# A minibinder against the U-box domain of Arabidopsis U-box protein 28

The target was the U-box domain of U-box domain-containing protein 28 from Arabidopsis thaliana. Its site combined a long helix, a nearby patch of aromatic side chains and the adjoining strands. Every structure and binding outcome described here was computed, not measured.

Target sequence: TVPCFFKCPISLDVMKSPVSLSTGVTYDRVSIQRWLDDGNNTCPATMQILQNKEFVPNLTLHRLIDHWSDSINRR

Starting binder, 71 residues: PSKNVLLFLAIFNEVPAEDVERYGPEVDALVDKHAEAIMKAPPEDVDKLIAELDKDMKALKARIIADRANQ

In the starting model, binder helix 1 touched target Phe5, Gly24 and Leu61, and helix 2 lay against target Arg63, Leu64 and His67. Helix 3 covered target Pro3, Phe5, Phe6 and Trp68 and reached as far as Arg75. Each mutant was made from, and compared with, the current lead, meaning the best design up to that point.

## Helix 2 and its neighbours

According to the prediction, K3P with M39E made the binder no better or worse at holding the target. Binder position 3 made no lasting contact as either lysine or proline. Binder Glu39 stayed against target His67 and replaced methionine's packing on target Arg63 with a salt bridge. The binder also shifted, taking its Ala35 off target Leu64, so gains and losses may have cancelled. The pair was not kept.

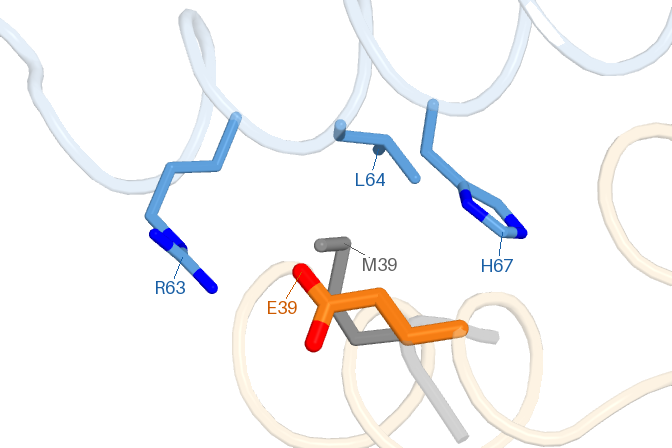
M39E beside target Arg63, Leu64 and His67, with the old side chain in gray, the new one in orange and target residues in blue. Each close-up shows one of several predicted models, with close polar atoms joined by dashes; a bond that most other predictions lack is treated as absent in the text.

Carrying V31A, the modelled complex appeared less stable than the current lead. Binder Val31, in helix 2, had no regular contact with the target, yet the mutant could not be placed with confidence. The contacts did not explain this, though valine may have supported the binder's own fold.

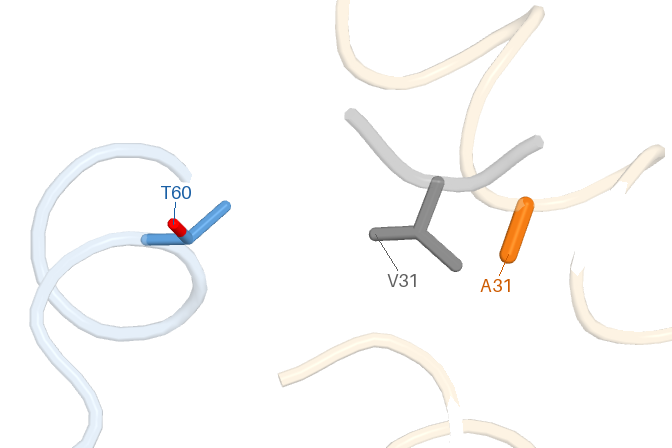
V31A, shown with target Thr60.

For N4M, in helix 1, predicted binding decreased. Binder Asn4 had only grazed target Thr60, and the methionine mutant had no reliable bound position. A short polar side chain may have suited this spot better than a long nonpolar one.

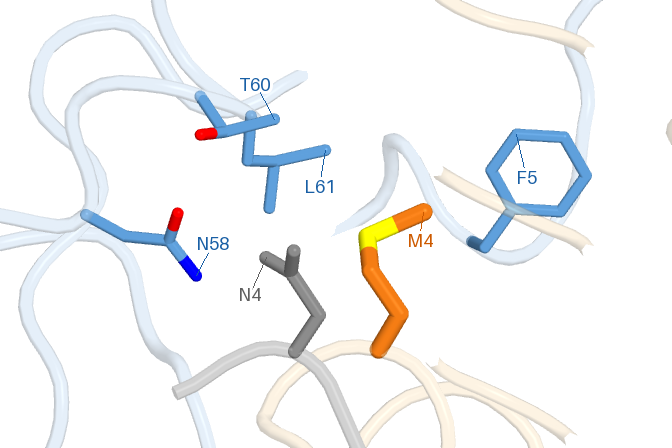
N4M with target Phe5, Asn58, Thr60 and Leu61.

Together, I11W and V46Q were predicted to weaken the binder's hold. Binder Ile11 in helix 1 had rested on target Phe5, and binder Val46 in helix 3 on target His67 and Ser71. The mutant gave no trustworthy complex. Either tryptophan's bulk or glutamine's length and polarity could have disturbed that packing.

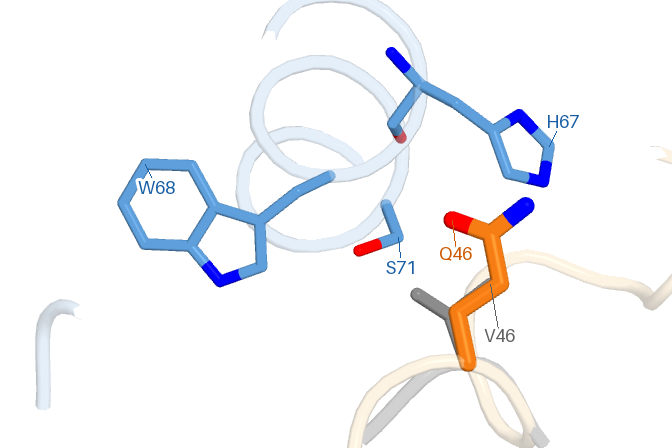
V46Q, laid onto the current lead's pose, with target His67, Trp68 and Ser71.

With I38Y and M39N, the computed complex looked less stable than the current lead. Binder Ile38 had covered target Leu64 and made a backbone hydrogen bond to target His67, while binder Met39 lay along target Arg63 and His67. The mutant's placement was uncertain. Tyrosine may have crowded the helix or asparagine fallen short of it, but the effects were not separated.

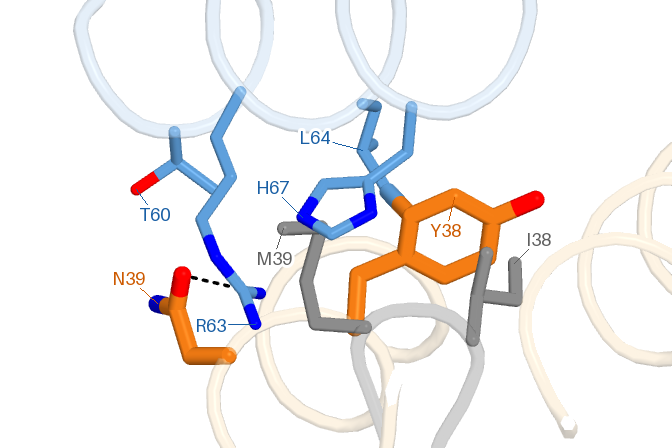
I38Y and M39N facing target Thr60, Arg63, Leu64 and His67.

## Helices 1 and 3 around the aromatic patch

Pairing K3P with D47T increased predicted binding. Unlike the lysine, binder Pro3 settled against target Leu59. Binder position 47 exchanged a salt bridge with target Arg75 for a hydrogen bond to target Trp68. The binder shifted, and its Asn4 gained a hydrogen bond to target Thr60, its Leu6 a backbone hydrogen bond to target Asn58, and its Leu7 contact with target Phe5. Binder Ala35 and Leu53 left target Leu64 and Phe5, respectively.

Closer engagement of helix 1 plausibly outweighed those losses. K3P had brought no net gain alongside M39E, but neither it nor D47T was tested alone. Both were carried forward in the new lead.

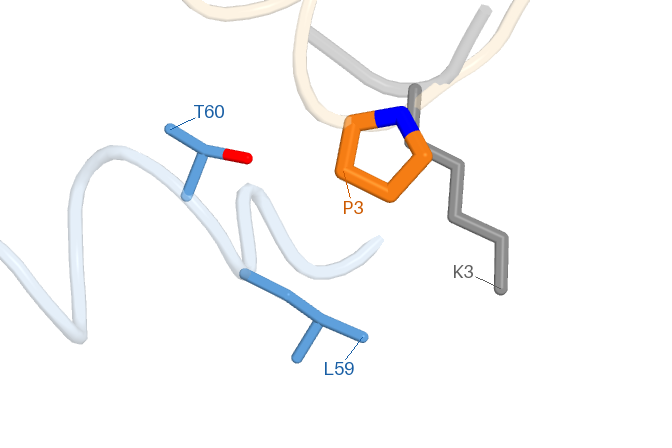
K3P with target Leu59 and Thr60, the old binder laid onto the new pose.

According to the prediction, L7F left the binder worse at holding the target. Binder Leu7 had fitted among target Phe5, Thr60, Leu61 and Leu64, whereas phenylalanine reached only Phe5 and Leu61. The hydrogen bonds from binder Leu6 and Thr47 also disappeared, suggesting that the rigid ring disturbed the wider fit.

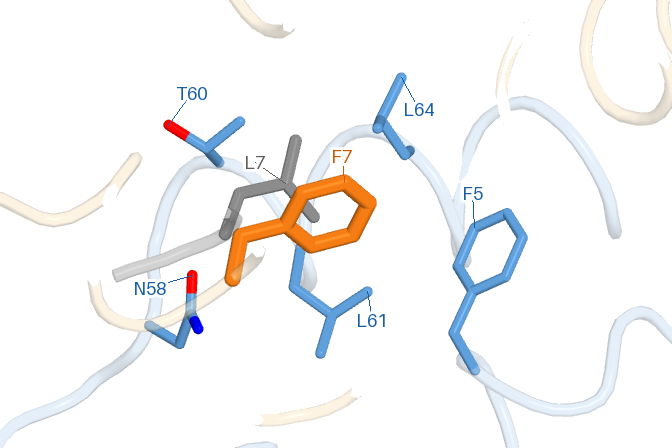
L7F among target Phe5, Asn58, Thr60, Leu61 and Leu64.

Carrying I50M, the modelled complex appeared far less stable than the current lead. Binder Ile50 had nestled against target Pro3, Phe5, Phe6 and Trp68, and with methionine no dependable arrangement emerged. As both side chains are hydrophobic, the patch probably favored a compact, branched shape over a longer, flexible one.

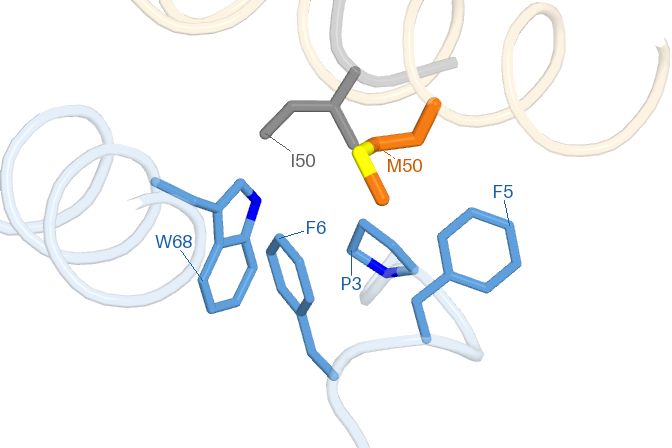
I50M with target Pro3, Phe5, Phe6 and Trp68.

The expected effect of L6K was a decrease in binding. Binder Leu6 had both leaned on target Asn58 and made a backbone hydrogen bond to it. The lysine mutant could not be positioned reliably, perhaps because partly burying a charge was costly.

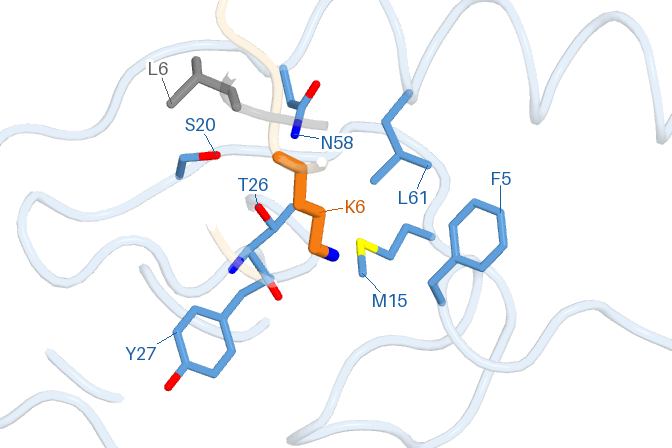
L6K, laid onto the current lead's pose, with target residues including Ser20, Thr26, Tyr27 and Asn58.

A10T combined with I50V loosened the binder's predicted hold. Binder Ala10 had only brushed the target, while Thr10 packed against target Thr26 and hydrogen-bonded to its backbone and side chain. Binder Val50 kept target Pro3, Phe6 and Trp68 but lost Phe5. Elsewhere, binder Leu6 and Leu53 picked up target Gly24 and Phe5, respectively. However, binder Asn4 and Leu6 lost their hydrogen bonds, and binder Leu7 left target Thr60. The new bonds may have come at the cost of seating the start of helix 1.

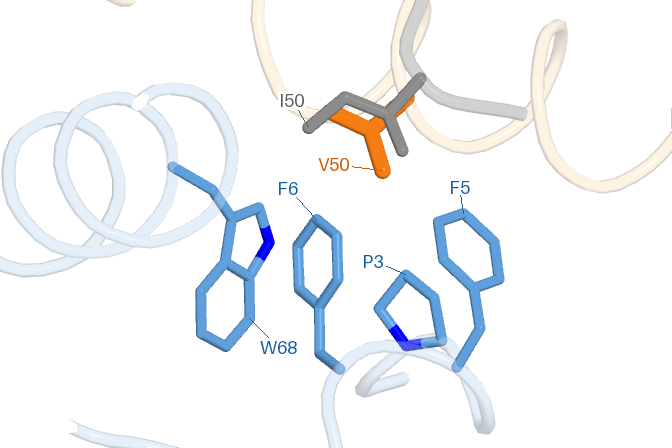
I50V against target Pro3, Phe5, Phe6 and Trp68.

With A10K and T47D, the computed complex seemed less stable than the current lead. Binder Lys10 merely skimmed target Gly24, and binder Asp47 kept the hydrogen bond to target Trp68, so that bond did not require threonine. The binder shifted, its Leu6 losing the bond to target Asn58 and its Leu7 leaving target Phe5 and Thr60. Both mutants that enlarged binder Ala10 thus unsettled helix 1, hinting at limited room, though each carried a second mutation.

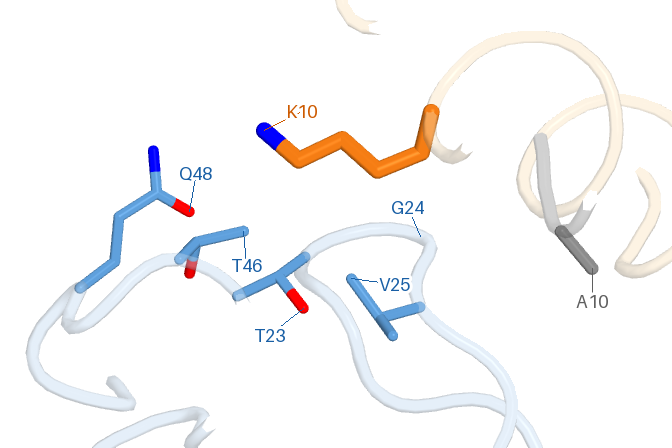
A10K with target Thr23, Gly24, Val25, Thr46 and Gln48, the old binder laid onto the new pose.

## The start of the target's long helix

For A35M, predicted binding rose sharply. Binder Ala35, in helix 2, had no persistent contact in the current lead, whereas methionine reached target Thr60, Arg63 and Leu64. Binder Ile50 also gained contact with target Leu64. The longer nonpolar side chain probably filled a gap between the helices. This mutant became the current lead.

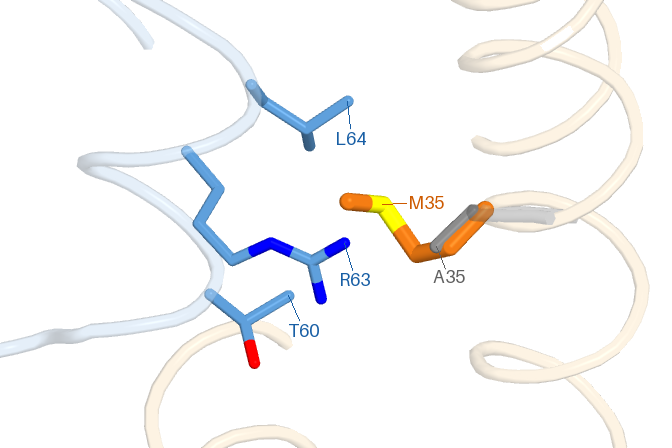
A35M beside target Thr60, Arg63 and Leu64.

L7I was predicted to make the binder worse at holding the target. Of leucine's target partners, Phe5, Thr60, Leu61 and Leu64, isoleucine retained only Thr60. Binder Pro3 also lost a backbone hydrogen bond to target Thr60, and binder Asn13 came away from target Val25. Taken with L7F, this suggested that the position needed leucine's particular reach and branching.

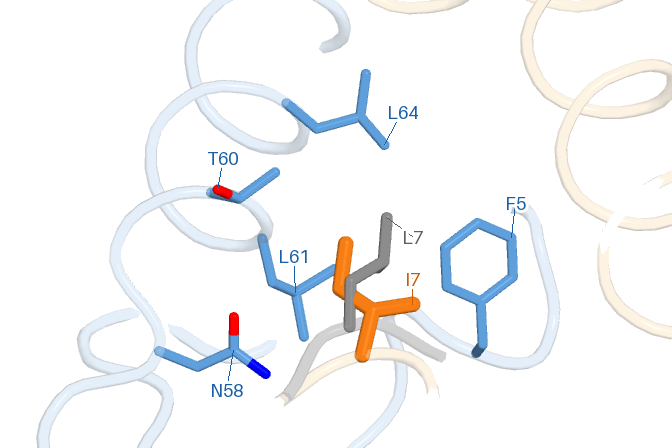
L7I among target Phe5, Asn58, Thr60, Leu61 and Leu64.

## The target's strand and aromatic patch

Carrying N13P, the modelled complex appeared more stable than the current lead. Binder position 13, in the loop after helix 1, rested on target Val25 both before and after, while binder Leu7 and Ile50 lost contact with target Phe5. The contacts did not account for the gain, although proline may have stiffened the loop in a useful shape. N13P was carried forward.

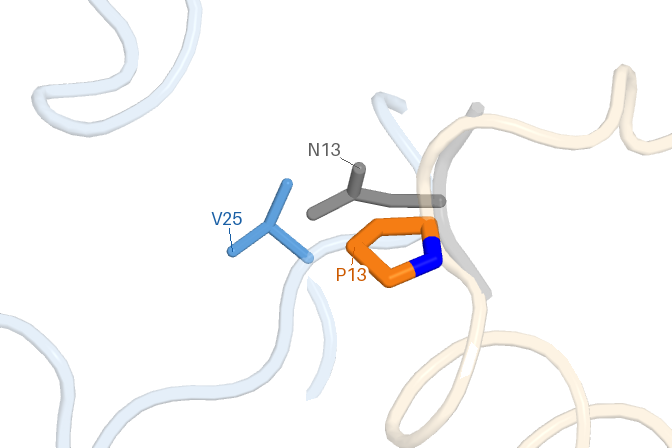
N13P next to target Val25.

With L9Q, computed binding fell. Binder Leu9, in helix 1, had lain over target Gly24, which glutamine scarcely reached. Binder Pro3 gained contact with target Leu59, but that did not compensate. Glycine leaves the backbone exposed, and a nonpolar side chain probably covered it better than an amide.

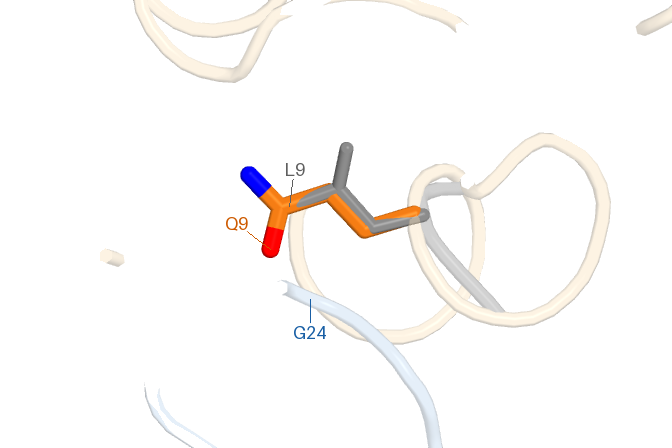
L9Q next to target Gly24.

According to the prediction, I50V alone left the binder's hold about the same. Binder Val50 kept target Pro3 and Phe6 but gave up Leu64 and Trp68. Tolerance of valine, unlike methionine, fitted a preference for compact branching. It also pointed to A10T as the likelier cause of the earlier paired loss, although that was on a different lead. Isoleucine was retained.

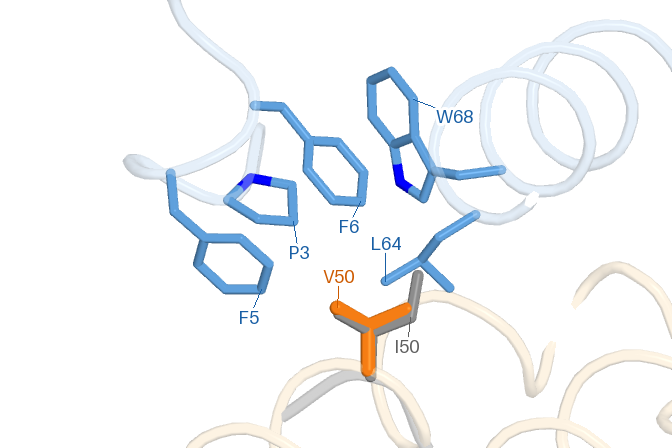
I50V with target Pro3, Phe5, Phe6, Leu64 and Trp68.

## The whole interface

The best design overall carried K3P, N13P, A35M and D47T. It was predicted to bind far better than the start, with a confidently modelled interface.

Final sequence: PSPNVLLFLAIFPEVPAEDVERYGPEVDALVDKHMEAIMKAPPEDVTKLIAELDKDMKALKARIIADRANQ

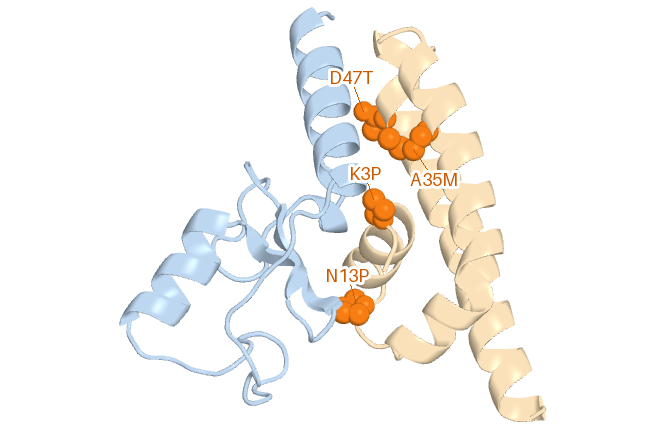
The final complex, with the target in pale blue, the binder in pale orange and the side chains changed by K3P, N13P, A35M and D47T as orange spheres.

The predictions favored well-fitted nonpolar side chains along the target's long helix, with binder Met35 spanning target Thr60, Arg63 and Leu64, and binder Leu7 against target Thr60 and Leu61. Binder Ile38, Met39, Pro43 and Val46 continued that surface. At the aromatic patch they favored isoleucine or valine at binder position 50, while binder Ile11 and Asp54 covered target Phe5. Beside the strands they favored binder Leu6, Leu9 and Pro13. Small polar binder residues supplied hydrogen bonds, Asn4 to target Thr60 and Thr47 to target Trp68, although the gain with Thr47 was seen only together with binder Pro3.

On the binder, the predictions argued against methionine at 50 above all, and also against methionine at 4, lysine at 6, phenylalanine or isoleucine at 7, glutamine at 9 and alanine at 31. Larger side chains at 10, 11, 38 and 46 were disfavored only in paired mutants, so that warning was less certain.